Side-chain swaps in a minibinder against a Rhizobium DUF596 protein

The target is a DUF596 domain-containing protein from Rhizobium: MKKQWEEIVELSEFWAFNGLWMFIRDEYKNFSEARKVFLGIVEELLAHGRIKLSKRGALLESSVIEQISLLEQALPVDRREMVFGSAAASSSLPGQIEDFDQMAEDAKIAEESLWFFREECPAGVVWIRDDGSEEWT

The starting binder has 63 residues: MNREKIIAIVVALVEAGGYLQRAVESILFYLLYRYGDPSKTPEEIREEVKEVYEAVVEIVESR

A model of the two together, with the target as the first chain:
Amino acid sequence: MKKQWEEIVELSEFWAFNGLWMFIRDEYKNFSEARKVFLGIVEELLAHGRIKLSKRGALLESSVIEQISLLEQALPVDRREMVFGSAAASSSLPGQIEDFDQMAEDAKIAEESLWFFREECPAGVVWIRDDGSEEWT
Amino acid sequence: MNREKIIAIVVALVEAGGYLQRAVESILFYLLYRYGDPSKTPEEIREEVKEVYEAVVEIVESR
Repeated sequence: MKKQWEEIVELSEFWAFNGLWMFIRDEYKNFSEARKVFLGIVEELLAHGRIKLSKRGALLESSVIEQISLLEQALPVDRREMVFGSAAASSSLPGQIEDFDQMAEDAKIAEESLWFFREECPAGVVWIRDDGSEEWT
Repeated sequence: MNREKIIAIVVALVEAGGYLQRAVESILFYLLYRYGDPSKTPEEIREEVKEVYEAVVEIVESR
């Protein structure tokens, strides 16, 4: 795994999927590039047994390839799709004053990250520790 | 200083769309890592998330 990707993973470990998204978006401002990086990181983590995916309290049993395909089909292709129908998108988030406040810009990334808790998201992440114990998110 | 601003952002997100604790905690960690006390380790920030999460909930429930 690339050094830059491993640094992102270290910050994201044991948090829900939305944490991983936010740290990726922090490094990859282009949405399409961030989307590819997310899928690439998740694929490597699955392949090396560092994570498992879950749905409704159960681990997914399909292959790594099938699980990545599932995520790819569901993951929005742009920000507009990712925040569509979000109540936060219609609220008075500080991000409306985004021109000169970086924290307000990062609130937009936090808004995107809520997608991982919407019904459209097909899986959550389970982190696997070195001793094999599981951190369900 | 930034802590109050971080809390305001997260309260706004929670009030607008509801939340799961795990979602809110991940957002708090991200913002505290980026804008919080730069002398804190990631482990110290994980502990701070617990405290700040309780503050967020208290504000939301008081409104």

The binder's second helix lies across a largely hydrophobic target surface formed by W15, M22, F23, L114 and F117, bordered by acidic D26 and D106. Its first helix covers target M103 and reaches E111, while its third meets W15. All structures and binding changes here are computed from modelled interfaces, not measured. Each mutant is compared with the template, the best design so far. Swapped residues belong to the binder, and the partners they touch belong to the target.

The first mutant combines A16R and R46M. Binder A16 touches target A88, while R46 lies against W15 and hydrogen-bonds to the E13 backbone. The calculation disfavors the pair. R16 gains a salt bridge to E111, but M46 loses the hydrogen bond and only grazes W15, which may outweigh it.

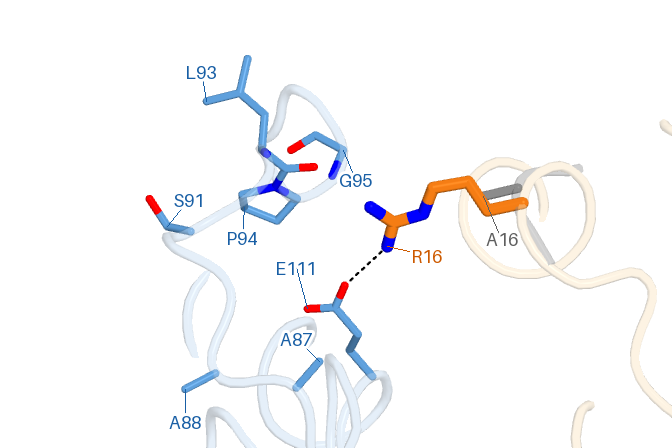
A16R near target A88, P94 and E111, with the old side chain gray, the new one orange and target residues blue. Throughout, dashed lines are the polar contacts of just the one model drawn; a bond that most other predictions lack is treated as absent in the text.

Next come G17H and R22P. G17 has no steady partner; R22 touches F117 and T137 and hydrogen-bonds to the W136 backbone. Predicted binding is stronger, and this becomes the template. H17 hydrogen-bonds to E111 and meets L114, while P22 keeps only F117. The histidine's added contacts could help, as could proline stiffening the start of helix 2.

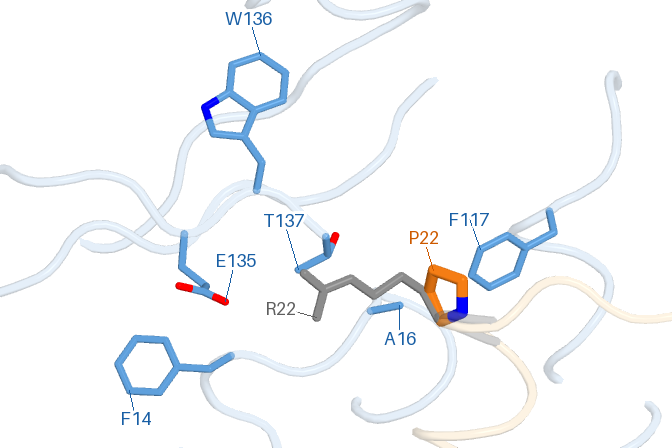
R22P beside target F117, W136 and T137.

Y30A and Y35T remove two aromatic rings. Y30 spans M22, F23, D26 and D106, while Y35 covers Q102, M103 and D106, and both make hydrogen bonds. The mutant is predicted to bind more weakly. A30 reaches only M22 and F23, and T35 skims D106, so lost coverage is the likely cause.

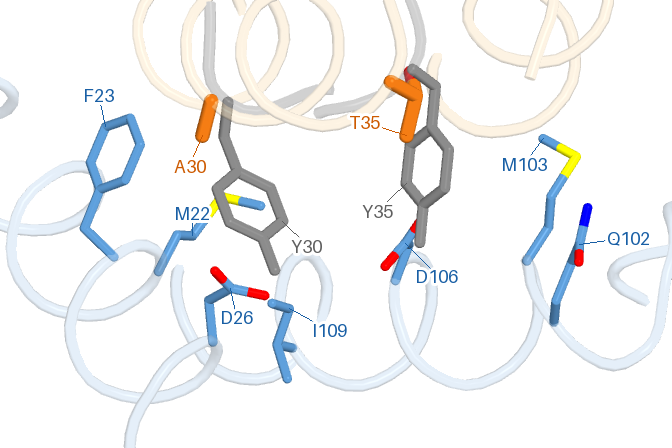
Y30A and Y35T facing target M22, F23, D26 and D106.

A12E, H17G and P22K alter the contacts with Q96, with E111 and L114, and with F117, respectively. Together they are expected to reduce affinity. K22 adds T137, but E12 makes little contact and G17 gives up the E111 hydrogen bond. Undoing both earlier swaps plausibly contributes.

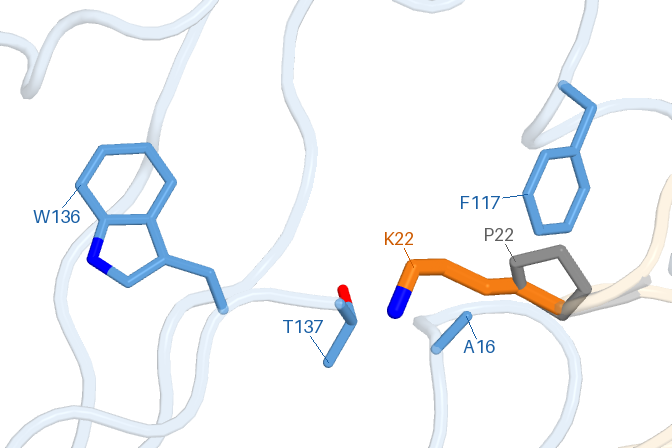
P22K near target F117 and T137.

In F29T, L31I and V49T, the outgoing F29 sits against W15 and F23, L31 brushes D106, and V49 touches W15. Predicted binding is much weaker. The new residues keep the same partners, so the contacts explain little, though small polar threonines probably cover this aromatic patch poorly.

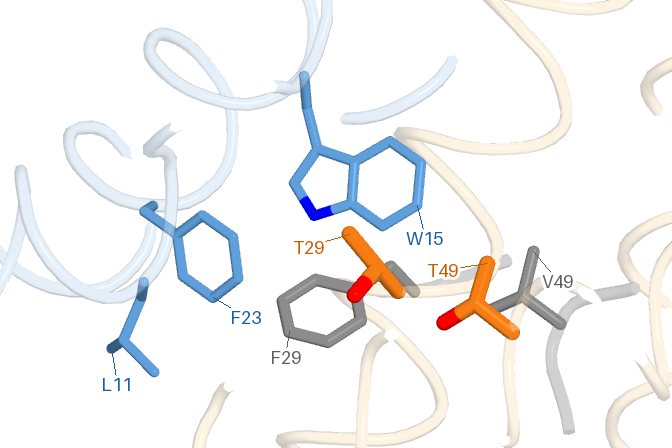
F29T and V49T beside target L11, W15 and F23.

L13A and Y35W replace a leucine touching L93 and E111 and the tyrosine over Q102, M103 and D106. This combination is disfavored by the calculation. W35 retains those partners and the D106 hydrogen bond, but A13 loses contact and binder H17 loses its bond to E111. That points tentatively to the shortened leucine.

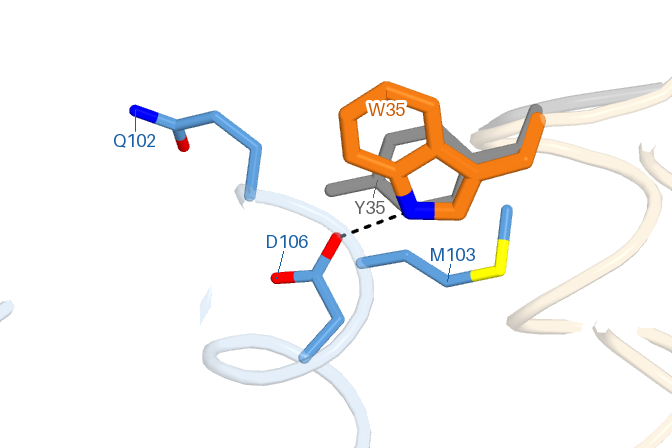
Y35W against target Q102, M103 and D106.

N2Y, H17V and R46V change residues that meet M103, E111 and L114, and E13 and W15, respectively. The prediction is for weaker binding. Y2 finds no steady partner, V17 shifts to S86 and A87, and V46 keeps only W15. Valine cannot replace either side-chain hydrogen bond, which may account for the loss.

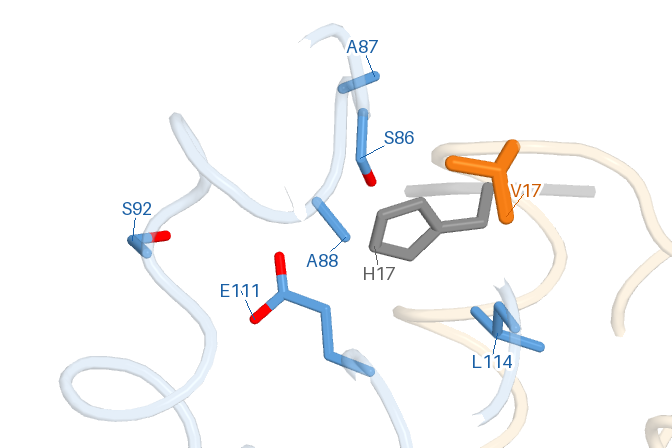
H17V among target S86, A87, E111 and L114.

L13F and I27V swap the leucine beside L93 and E111 and the isoleucine nestled among M22, A110 and L114. Affinity is expected to fall. F13 turns toward A110 and L114, V27 loses L114, and binder H17's hydrogen bond disappears. Shape seems to matter here even when hydrophobic character is preserved.

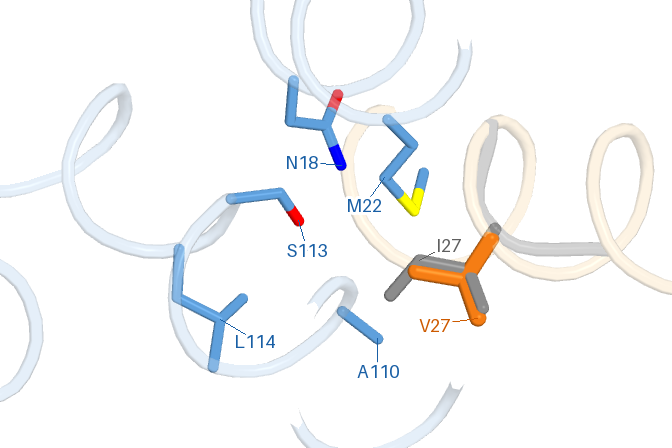
I27V near target M22, A110 and L114.

A12Q, P22L and R46W enlarge the residues touching Q96, F117, and E13 and W15. The calculation strongly disfavors them. Q12 and L22 make only marginal contacts, W46 keeps W15 without the E13 bond, and binder A23 loses its backbone hydrogen bond to N18. The start of helix 2 may be seated less well.

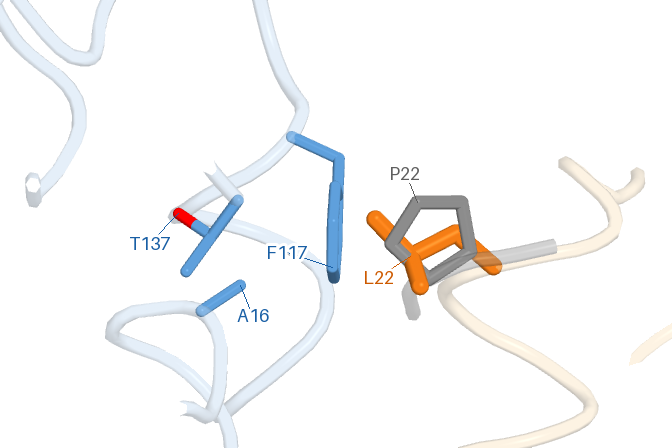
P22L near target A16 and F117.

N2D and I27P change a contact with M103 and the isoleucine against M22, A110 and L114. The mutant is predicted to bind more weakly. D2 keeps M103, but P27 loses L114, and binder S26 no longer bonds to the target's A16 backbone. Proline may distort the helix here as well as covering less surface.

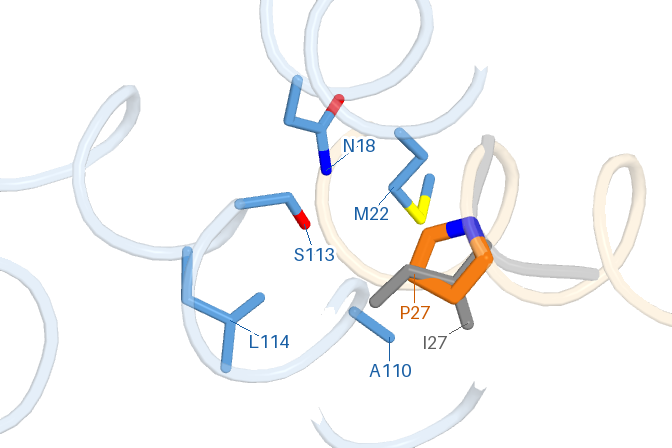
I27P among target M22, A110 and L114.

H17T and Y35L replace the histidine bonded to E111 and the tyrosine bonded to Q102 and D106. Predicted binding is about unchanged, and the template stays. Those bonds vanish, but L35 still covers M103 and D106, and binder Y19 picks up F117. Nonpolar contact apparently can compensate.

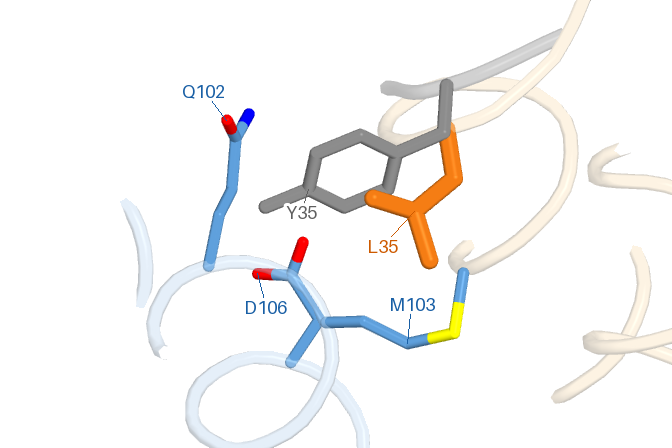
Y35L beside target Q102, M103 and D106.

Y30L, Y35R and R46M replace both tyrosines around D106 and the arginine at E13 and W15. They are expected to reduce affinity sharply. L30 keeps only M22 and F23, and M46 leaves the interface. R35 forms a salt bridge to D106 while binder R34 loses its own, so the extra charge probably buys little.

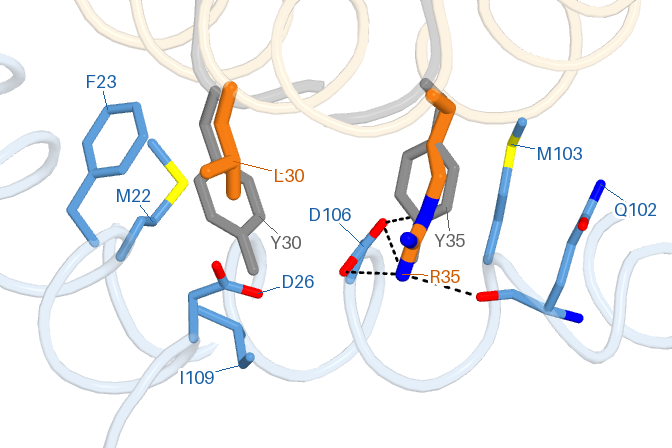
Y35R and Y30L facing target M22, F23, M103 and D106.

Y30F and R34K remove the hydroxyl bonded to D26 and exchange the arginine that bridges D26 and D106. The mutant is predicted to bind more tightly and becomes the template. F30 keeps the ring's contacts and adds I109, while K34 preserves both salt bridges despite nearby target K29. The ring and the positive charge seem to be what count, though neither swap is isolated.

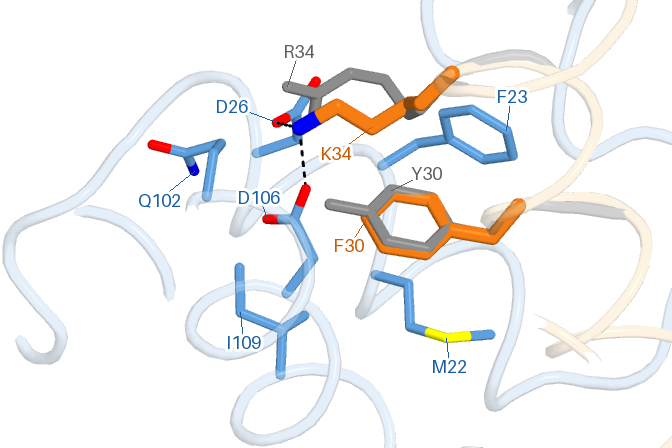
Y30F and R34K near target F23, D26, D106 and I109.

L20F and F29H change a loop residue brushing F117 and the ring against W15 and F23. The calculation finds little difference, so neither is kept. F20 engages F117 more fully and H29 adds a hydrogen bond to W15, but binder R46 loses its bond to E13. Gains and losses may cancel.

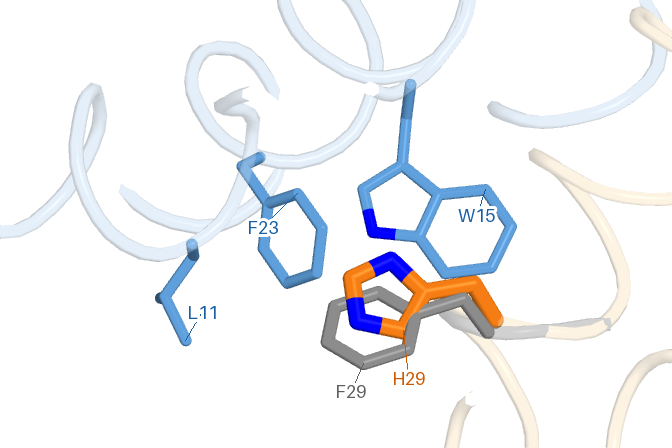
F29H beside target W15 and F23.

H17G, F30Y and P42K involve the histidine at E111 and L114, the ring over M22 and F23, and a proline with no steady partner. Predicted affinity stays about level, and the template stands. G17 loses contact, while Y30 hydrogen-bonds to D26 and D106 and K42 to the E10 backbone, perhaps making up the deficit.

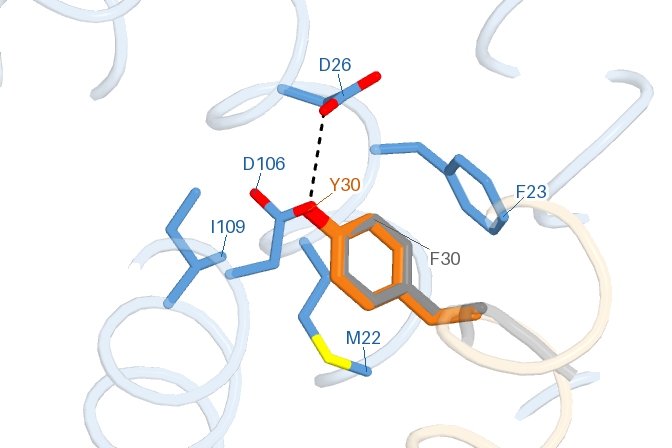
F30Y among target M22, F23, D26 and D106.

K5D and A23F replace a lysine lying along M103 and an alanine that touches F117 and bonds through its backbone to N18. Binding is predicted to be far weaker. F23 of the binder reaches L114, but the N18 bond goes, as does binder S26's bond to target A16. The ring probably crowds this close approach, and D5, now against F100, brings negative charge to an acidic region.

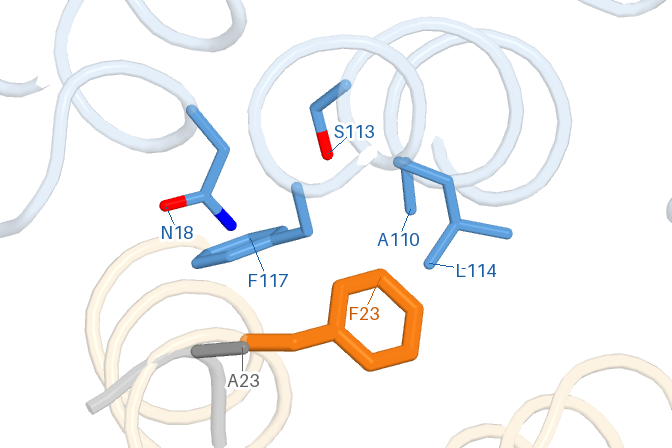
A23F near target N18, L114 and F117.

Y19L, S26P and P42I change two residues without steady partners and the serine hydrogen-bonded to target A16 and N18. The set is expected to enhance affinity and becomes the template. L19 meets L114, P26 rests against W15 and N18, and I42 reaches E10 and L11. Broader nonpolar contact likely outweighs the serine's bonds, though the credit cannot be divided.

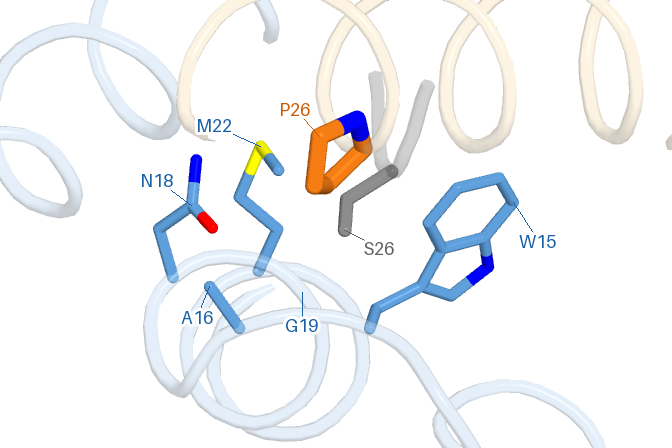
S26P beside target W15, A16 and N18.

K5Y and A23T alter the lysine against F100 and M103 and the alanine at N18 and F117. Predicted binding is weaker. Both keep their partners, but binder A12, L13 and P22 lose P94, L93 and F117, respectively. The cause is unclear, though added bulk may nudge the binder out of position.

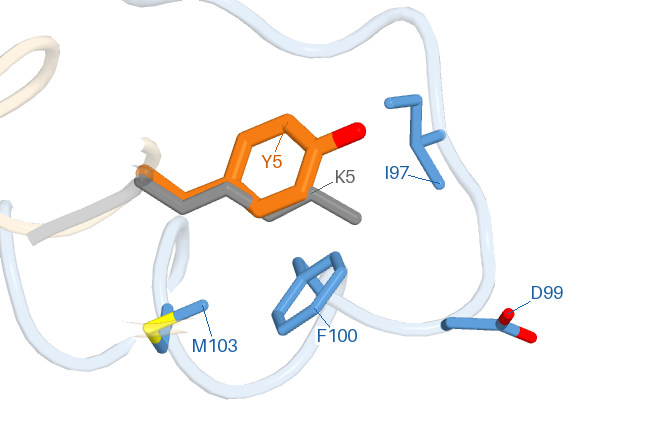
K5Y near target F100 and M103.

The best design carries G17H, Y19L, R22P, S26P, Y30F, R34K and P42I, and is predicted to bind much more tightly than the start, with a confidently modelled interface: MNREKIIAIVVALVEAHGLLQPAVEPILFFLLYKYGDPSKTIEEIREEVKEVYEAVVEIVESR

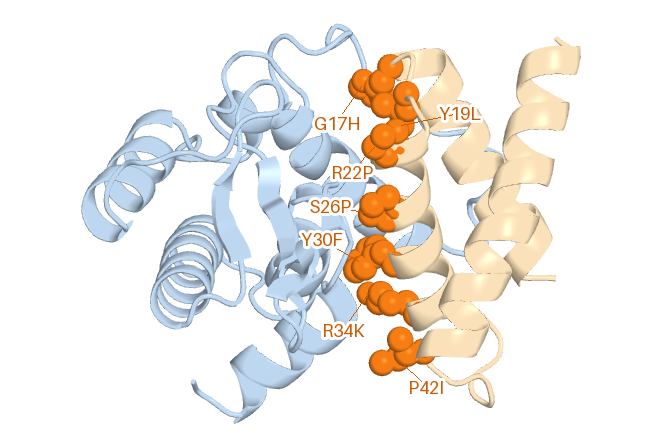
The final complex, with the target pale blue, the binder pale orange and side chains that differ from the start as orange spheres.

The predictions favor a binder whose second helix covers the target's hydrophobic surface closely. That means rings at binder positions 29 and 30 against target W15, M22 and F23, isoleucine at 27, and compact residues at 22, 23 and 26 near F117 and N18. A positive charge at 34 suits target D26 and D106, while tyrosine or perhaps leucine at 35 covers M103. Around this core, the favored design keeps binder L13 against target L93 and R46 at the target's E13 backbone, and adds aliphatic side chains at 19 and 42. Binder H17 offers target E111 a hydrogen bond, but appears replaceable when other contacts compensate.

Since every mutant combines swaps, these preferences remain inferences. The calculations argue against removing the rings at 29 and 30, enlarging 23, shrinking 27, stripping the arginine from 46, or giving up close packing for an extra salt bridge.